Student: The target is a gammaproteobacterial protein of the antibiotic biosynthesis monooxygenase subfamily, and the binder is an antibody Fv.

Target: MTVDVILDLQVNPENREELLSVFMSILPDTRAFKGCKSVSVTSDEDDRHHIVLLEKWDQRSDYESYMAWRTERGDIDKLANLLSSPPTTHYLTTVPI

Starting design: VH: EVQLVQSGAEVKKPGASVKVSCKASGYTFTRYRIHWVRQAPGQGLEWIGYIFPGTDFTTYRRKFQGRVTMTADTSTSTVYMELSSLRSEDTAVYYCARPVSPSLIFALDYWGQGTLVTVSS VL: DVQVTQSPSSLSASVGDRVTITCRSSQSVQYWFRKNVLSWYLHKPGKAPQLLIYEASKRASGVPDRFSGSGSGTDFTLTISSLQPEDFATYYCQQGGLLPVTFGQGTKVEIK

Modelled complex:
Amino acid sequence: MTVDVILDLQVNPENREELLSVFMSILPDTRAFKGCKSVSVTSDEDDRHHIVLLEKWDQRSDYESYMAWRTERGDIDKLANLLSSPPTTHYLTTVPI
Amino acid sequence: EVQLVQSGAEVKKPGASVKVSCKASGYTFTRYRIHWVRQAPGQGLEWIGYIFPGTDFTTYRRKFQGRVTMTADTSTSTVYMELSSLRSEDTAVYYCARPVSPSLIFALDYWGQGTLVTVSS
Amino acid sequence: DVQVTQSPSSLSASVGDRVTITCRSSQSVQYWFRKNVLSWYLHKPGKAPQLLIYEASKRASGVPDRFSGSGSGTDFTLTISSLQPEDFATYYCQQGGLLPVTFGQGTKVEIK
Repeated sequence: MTVDVILDLQVNPENREELLSVFMSILPDTRAFKGCKSVSVTSDEDDRHHIVLLEKWDQRSDYESYMAWRTERGDIDKLANLLSSPPTTHYLTTVPI
Repeated sequence: EVQLVQSGAEVKKPGASVKVSCKASGYTFTRYRIHWVRQAPGQGLEWIGYIFPGTDFTTYRRKFQGRVTMTADTSTSTVYMELSSLRSEDTAVYYCARPVSPSLIFALDYWGQGTLVTVSS
Repeated sequence: DVQVTQSPSSLSASVGDRVTITCRSSQSVQYWFRKNVLSWYLHKPGKAPQLLIYEASKRASGVPDRFSGSGSGTDFTLTISSLQPEDFATYYCQQGGLLPVTFGQGTKVEIK
């Protein structure tokens, strides 16, 4: 049963380009990680500093393992330093309607 | 047993620099970030920044940017914090601390004993 | 920056009293894995701070069960169910999920 993962970010205005550069660098390995089906980086049309990653994973535990791996490697310290608000993660399943 | 042991007290004049060491033991040094927090007399706790010894990544609170440098020596499992251009308001006890986990949650479970830095003319 | 504000700034209490300290953050502190990254510390003069509670409600290792934490989002509470002589200290809340890490101004718990 797949899970949609929403990573909701608010970036400091001066750091938008740097944030996108970090994603360009790391997301190829994300897409290759066990259980990752897709990752899209999107920008809110009403607030260009609101960046939302739309992800699909085989299961929530795969995403949590991926994040632990990134954290222990030190890959996301710079990303965390670029934000103006605490990031939010949502774990979503499809409602059949 | 996780331990963080800091260097001894320092007395400095305004404009000088101080370098405080924090030797870690009892865990894998390169897996955890090390934070620095200070407390000036009569004041609360103030976060200075952290270093990740695994990558040498550092980040500092804006008010310290340009005056603080953190480094790590993996061969001795020791972190250093150097504060330059000292002012009287930098008089404080300086602590190093390690989080409960390698994650970015930053709940600080293990603390050094503290290093008193006194800046006076 | 996320500001955290404690209430009260000080209080007087007797051994055996129930003590409640509140902490309010200027932004939600629900970070990364939907965790409330809010911690509580005990601090006595001449000693290093001691972590009591992390993730809003988890007791740190070796911390007595008279200490409990609750809350989510922006509003958090530390409760000491029956104050002991060793609990007279200054208490700090701290958010640790958005840089810079920030501490509350402290709450001094004194003997009545």

How does this design sit?

Tutor: With each chain numbered sequentially, heavy R31 and R33 form salt bridges with target E72 and D77, and heavy Y50, F52 and F57 lie along the same stretch. Light W32 nestles among target L7, M67, L79 and P87, while light L98 covers the target loop from L83 to P86. Every structure and binding verdict here is a prediction from a modeled interface, not a measurement.

Student: What does L to N at light position 98 do?

Tutor: The model makes binding far less likely. Leucine rests against target L83 through P86, whereas the asparagine candidate has no reliable placement. A polar amide probably suits that loop poorly.

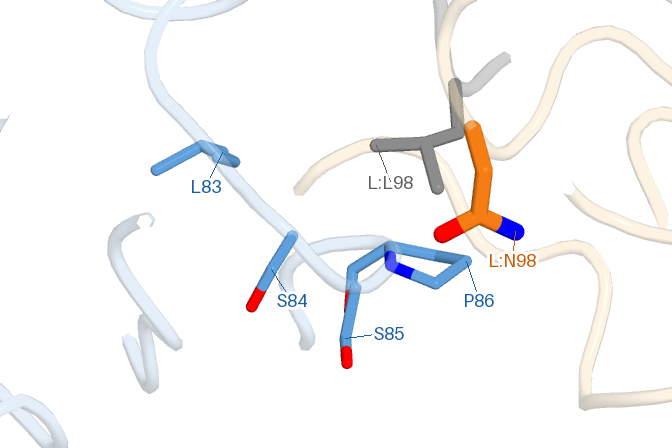
Light L to N at position 98, overlaid on the earlier pose, with the old side chain gray, the new orange, and target L83 through P86 blue. Dashes in these pictures mark polar contacts in a single prediction; the text goes by what most predictions agree on, which may be fewer bonds.

Student: And T to Q at heavy position 59?

Tutor: This candidate is much less likely to bind, by the model. Threonine hydrogen-bonds to target N81. Glutamine is also polar but may be too long, and no dependable pose emerges.

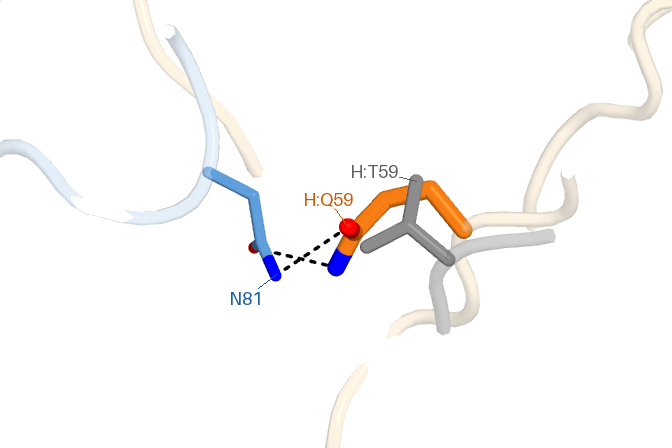
Heavy T to Q at position 59, beside target N81.

Student: What about G to S at light position 97?

Tutor: Predicted binding becomes far less likely. Glycine has no steady target contact and the serine pose is uncertain, so contacts don't explain it. The loop may need glycine's flexibility.

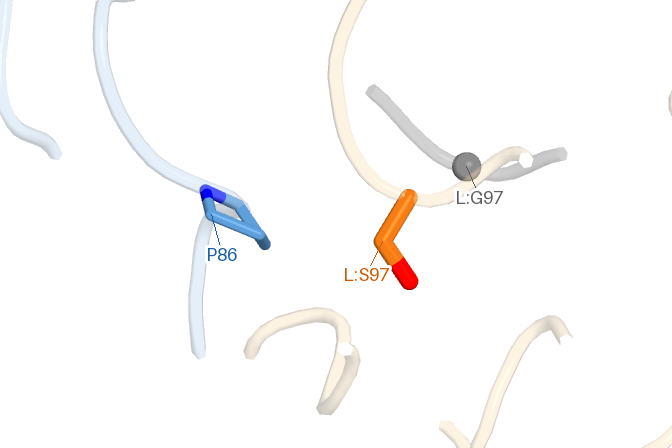
Light G to S at position 97, overlaid on the earlier pose near target P86.

Student: Suppose we combine T to N at heavy position 59, W to F at light 32 and L to S at light 98?

Tutor: The model finds that much less likely to bind. The bond to target N81 and two areas of packing are disturbed at once, leaving no trustworthy pose and no single mutation to blame.

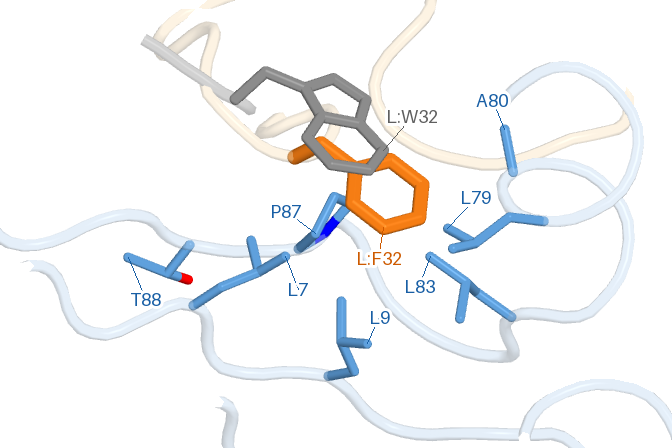
Light W to F at position 32, overlaid on the earlier pose near target L7, L79 and P87.

Student: How about W to Y at light position 32?

Tutor: It is about as likely to bind, by the model, so the start remains the best design so far. Tyrosine only grazes target I76 and T89, giving up tryptophan's packing and backbone hydrogen bond to T89. Other contacts shift too, and light F33 reaching target Y91 may compensate.

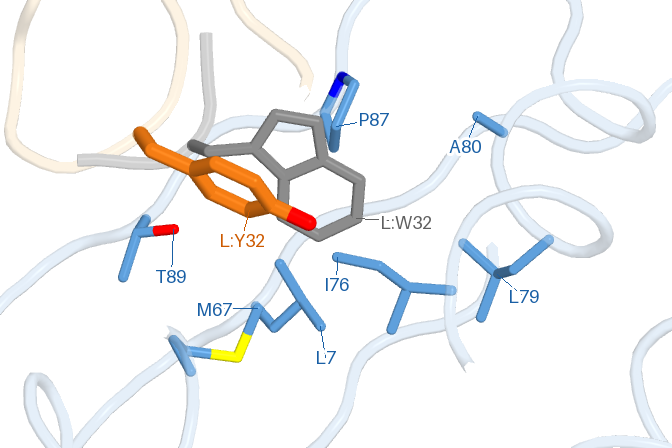
Light W to Y at position 32, among target L7, M67, I76 and T89.

Student: And F to N at heavy position 52, with W to F at light 32 and L to F at light 98?

Tutor: Binding is far less likely in the prediction. Heavy F52 originally leans on target R73 and G74, and both light positions supply packing. With no credible new pose, their effects can't be separated.

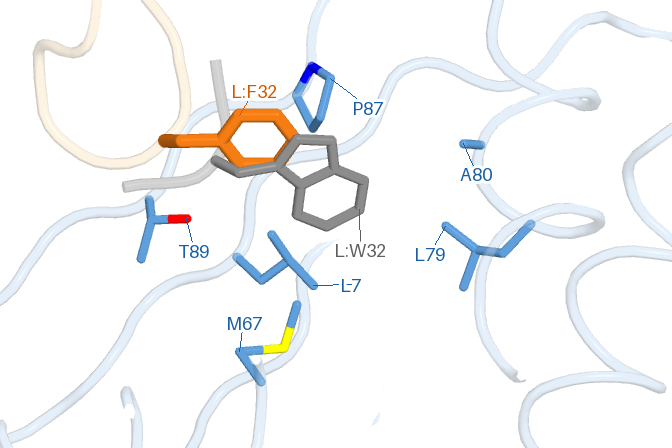
Light W to F at position 32, overlaid on the earlier pose near target M67, L79 and P87.

Student: What happens with L to Y at light position 99?

Tutor: The model rates it more likely to bind, making it the best design so far. Leucine meets only target N81, while the larger ring also reaches A80. That coverage may outweigh losing heavy L104's contact with target T71 and light R34's bond to target T89.

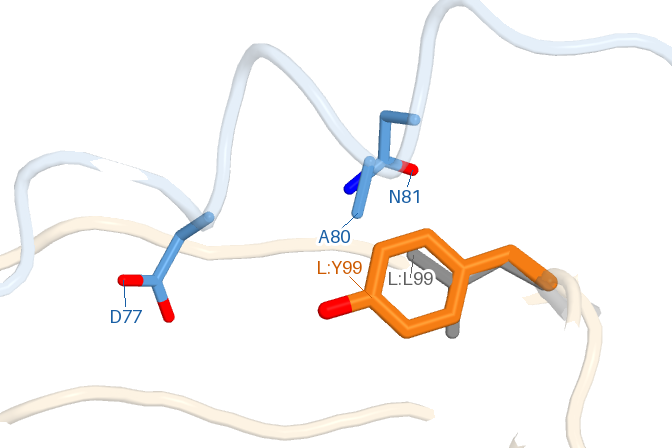
Light L to Y at position 99, beside target D77, A80 and N81.

Student: Keeping that, what does F to Q at heavy position 57 do?

Tutor: The predicted chance of binding drops sharply. Phenylalanine lies across target D77, K78 and N81, and glutamine yields no settled pose. Even this polar stretch seems to favor a flat ring.

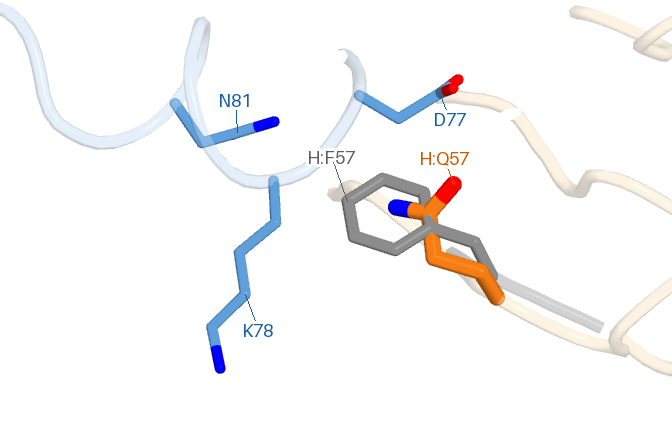
Heavy F to Q at position 57, overlaid on the earlier pose near target D77, K78 and N81.

Student: And F to Y at light position 33?

Tutor: It is less likely to bind, by the model. Phenylalanine touches target M67, and its backbone bonds to target R60. Tyrosine only brushes target R60 and Y91, and new packing by heavy T59 and L104 apparently doesn't compensate.

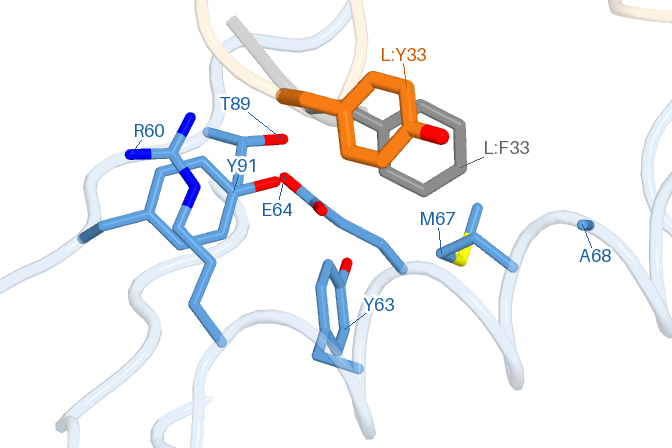
Light F to Y at position 33, near target R60, M67 and Y91.

Student: What about Y to V at light position 31?

Tutor: The model considers binding much less likely. Tyrosine just skims target P87 and valine makes no lasting contact, too small a difference to explain the result.

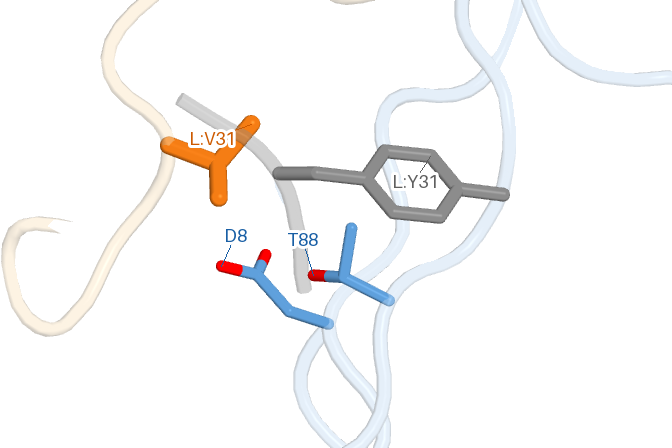
Light Y to V at position 31, with the old binder overlaid on the new pose near target D8 and T88.

Student: How does R to W at heavy position 31 fare?

Tutor: By the model, it is far less likely to bind. Arginine pairs with target E72, and the tryptophan candidate can't be placed reliably. Lost charge or added bulk could be responsible.

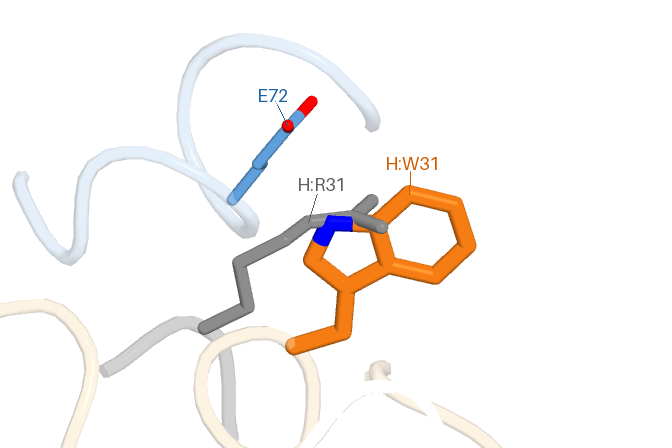
Heavy R to W at position 31, beside target E72.

Student: And F to R at heavy position 57?

Tutor: That is predicted to be much less likely to bind. The ring over target D77, K78 and N81 is gone, and the pose is unresolved. Together with glutamine's result, this suggests that packing matters more here than polar pairing.

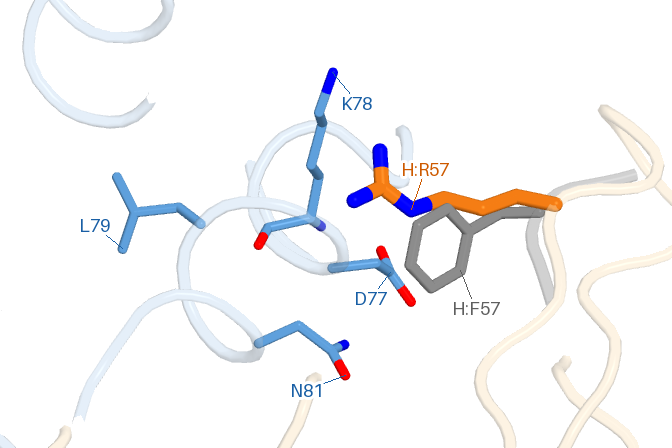
Heavy F to R at position 57, overlaid on the earlier pose near target D77, K78 and N81.

Student: What about P to H at heavy position 102, F to M at light 33 and G to Y at light 97?

Tutor: The modeled likelihood of binding falls steeply. Beforehand, proline meets target E72, phenylalanine meets target M67, and glycine grazes target P86. Afterward there is no convincing pose, and no mutation can be singled out.

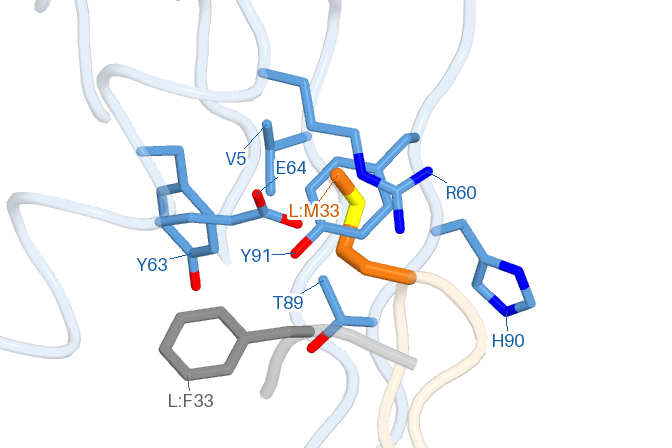
Light F to M at position 33, overlaid on the earlier pose near target R60, Y63 and E64.

Student: And R to K at heavy position 33?

Tutor: Lysine leaves it far less likely to bind, the model says. Arginine both forms a salt bridge with target D77 and bonds to the backbone of target T71. Lysine keeps the charge but gives no firm pose, perhaps because reaching both takes arginine's forked tip.

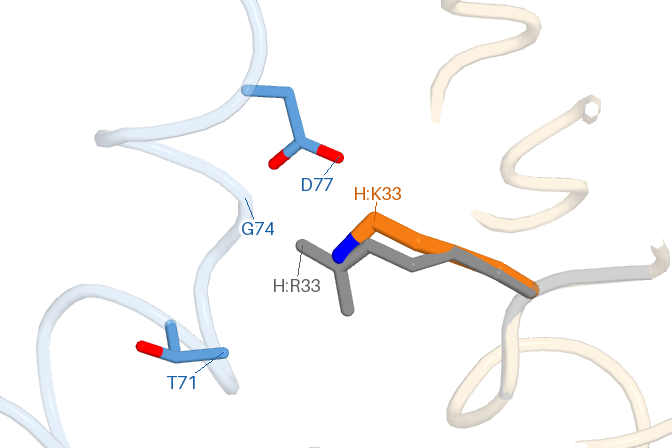
Heavy R to K at position 33, overlaid on the earlier pose near target T71 and D77.

Student: What if the light chain takes Y to F at position 31, W to F at 32 and F to Y at 33?

Tutor: This candidate is more likely to bind, by the model, and becomes the best design so far. Light F31 now rests on target A80 and P87. Light F32 keeps tryptophan's contacts and adds target L7, L9, A80 and L83, suggesting a snugger hydrophobic fit. Light Y33 trades target R60 and M67 for a hydrogen bond to T71. That mutation hurts alone, so the credit stays with the combination.

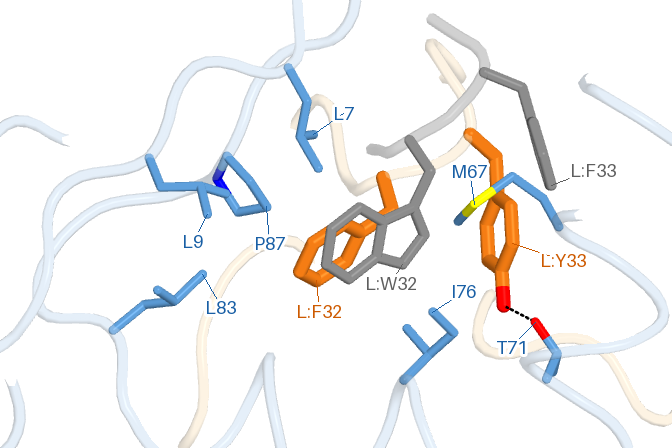
Light W to F at position 32 and F to Y at 33, among target L7, L9, M67, T71 and P87.

Student: Building on those, what does Y to H at heavy position 50 do?

Tutor: It makes predicted binding much less likely. Tyrosine both presses against and hydrogen-bonds to target D77. Histidine may be too short for that, though its pose is uncertain.

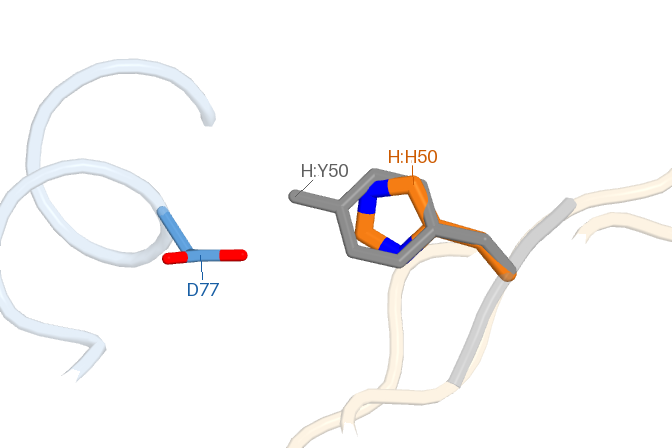
Heavy Y to H at position 50, overlaid on the earlier pose near target D77.

Student: And D to A at heavy position 109?

Tutor: The model finds it more likely to bind, so it is kept. Neither residue steadily touches the target, suggesting an indirect effect through loop shape. Heavy P102 gains target E72, light Y33 gains target E64, and light F32 adds a backbone bond with target P87. Meanwhile, heavy R31 and F52 lose target E72, and heavy L104 loses target I76.

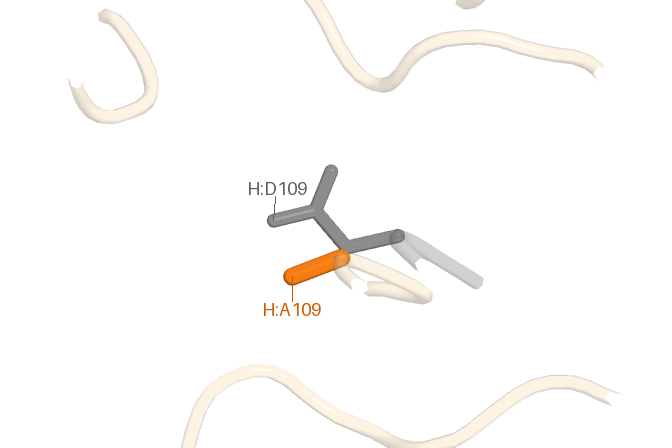
Heavy D to A at position 109, with no target residue close enough to draw.

Student: Which design is best overall?

Tutor: That one, carrying heavy A109 and light F31, F32, Y33 and Y99. By the model, it is far more likely to bind than the start.

Final design: VH: EVQLVQSGAEVKKPGASVKVSCKASGYTFTRYRIHWVRQAPGQGLEWIGYIFPGTDFTTYRRKFQGRVTMTADTSTSTVYMELSSLRSEDTAVYYCARPVSPSLIFALAYWGQGTLVTVSS VL: DVQVTQSPSSLSASVGDRVTITCRSSQSVQFFYRKNVLSWYLHKPGKAPQLLIYEASKRASGVPDRFSGSGSGTDFTLTISSLQPEDFATYYCQQGGLYPVTFGQGTKVEIK

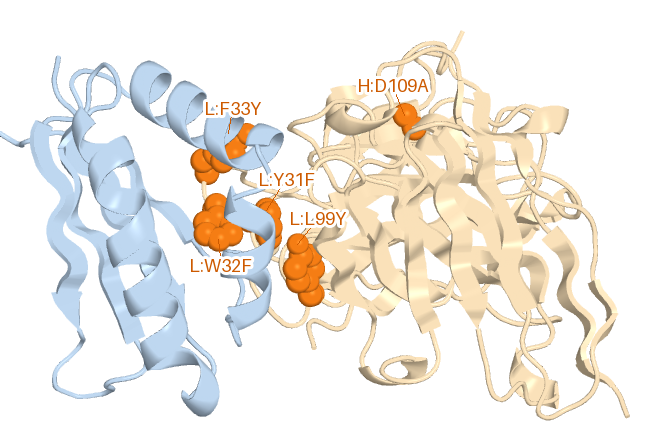
The final complex, with the target pale blue, the binder pale orange, and side chains that differ from the start as orange spheres.

Student: So what does this target want from a binder?

Tutor: The predictions favor precise polar contacts flanked by rings. Heavy R33 and Y50 hold target D77, heavy T59 bonds to target N81, and heavy F52 and F57 lie alongside. On the light chain, they favor F31 and F32 against the hydrophobic patch around target I76, A80 and P87, accompanied by light Y33. Light L98 suits the target's L83 to P86 loop, and light Y99 covers target A80 and N81. Away from the interface, alanine is preferred to aspartate at heavy 109.

They disfavor glutamine or arginine at heavy 57, tryptophan at heavy 31, valine at light 31, serine at light 97, asparagine at light 98, and light Y33 without its neighboring mutations. They also warn against replacing heavy R33, Y50 or T59 with polar side chains of a different reach or shape.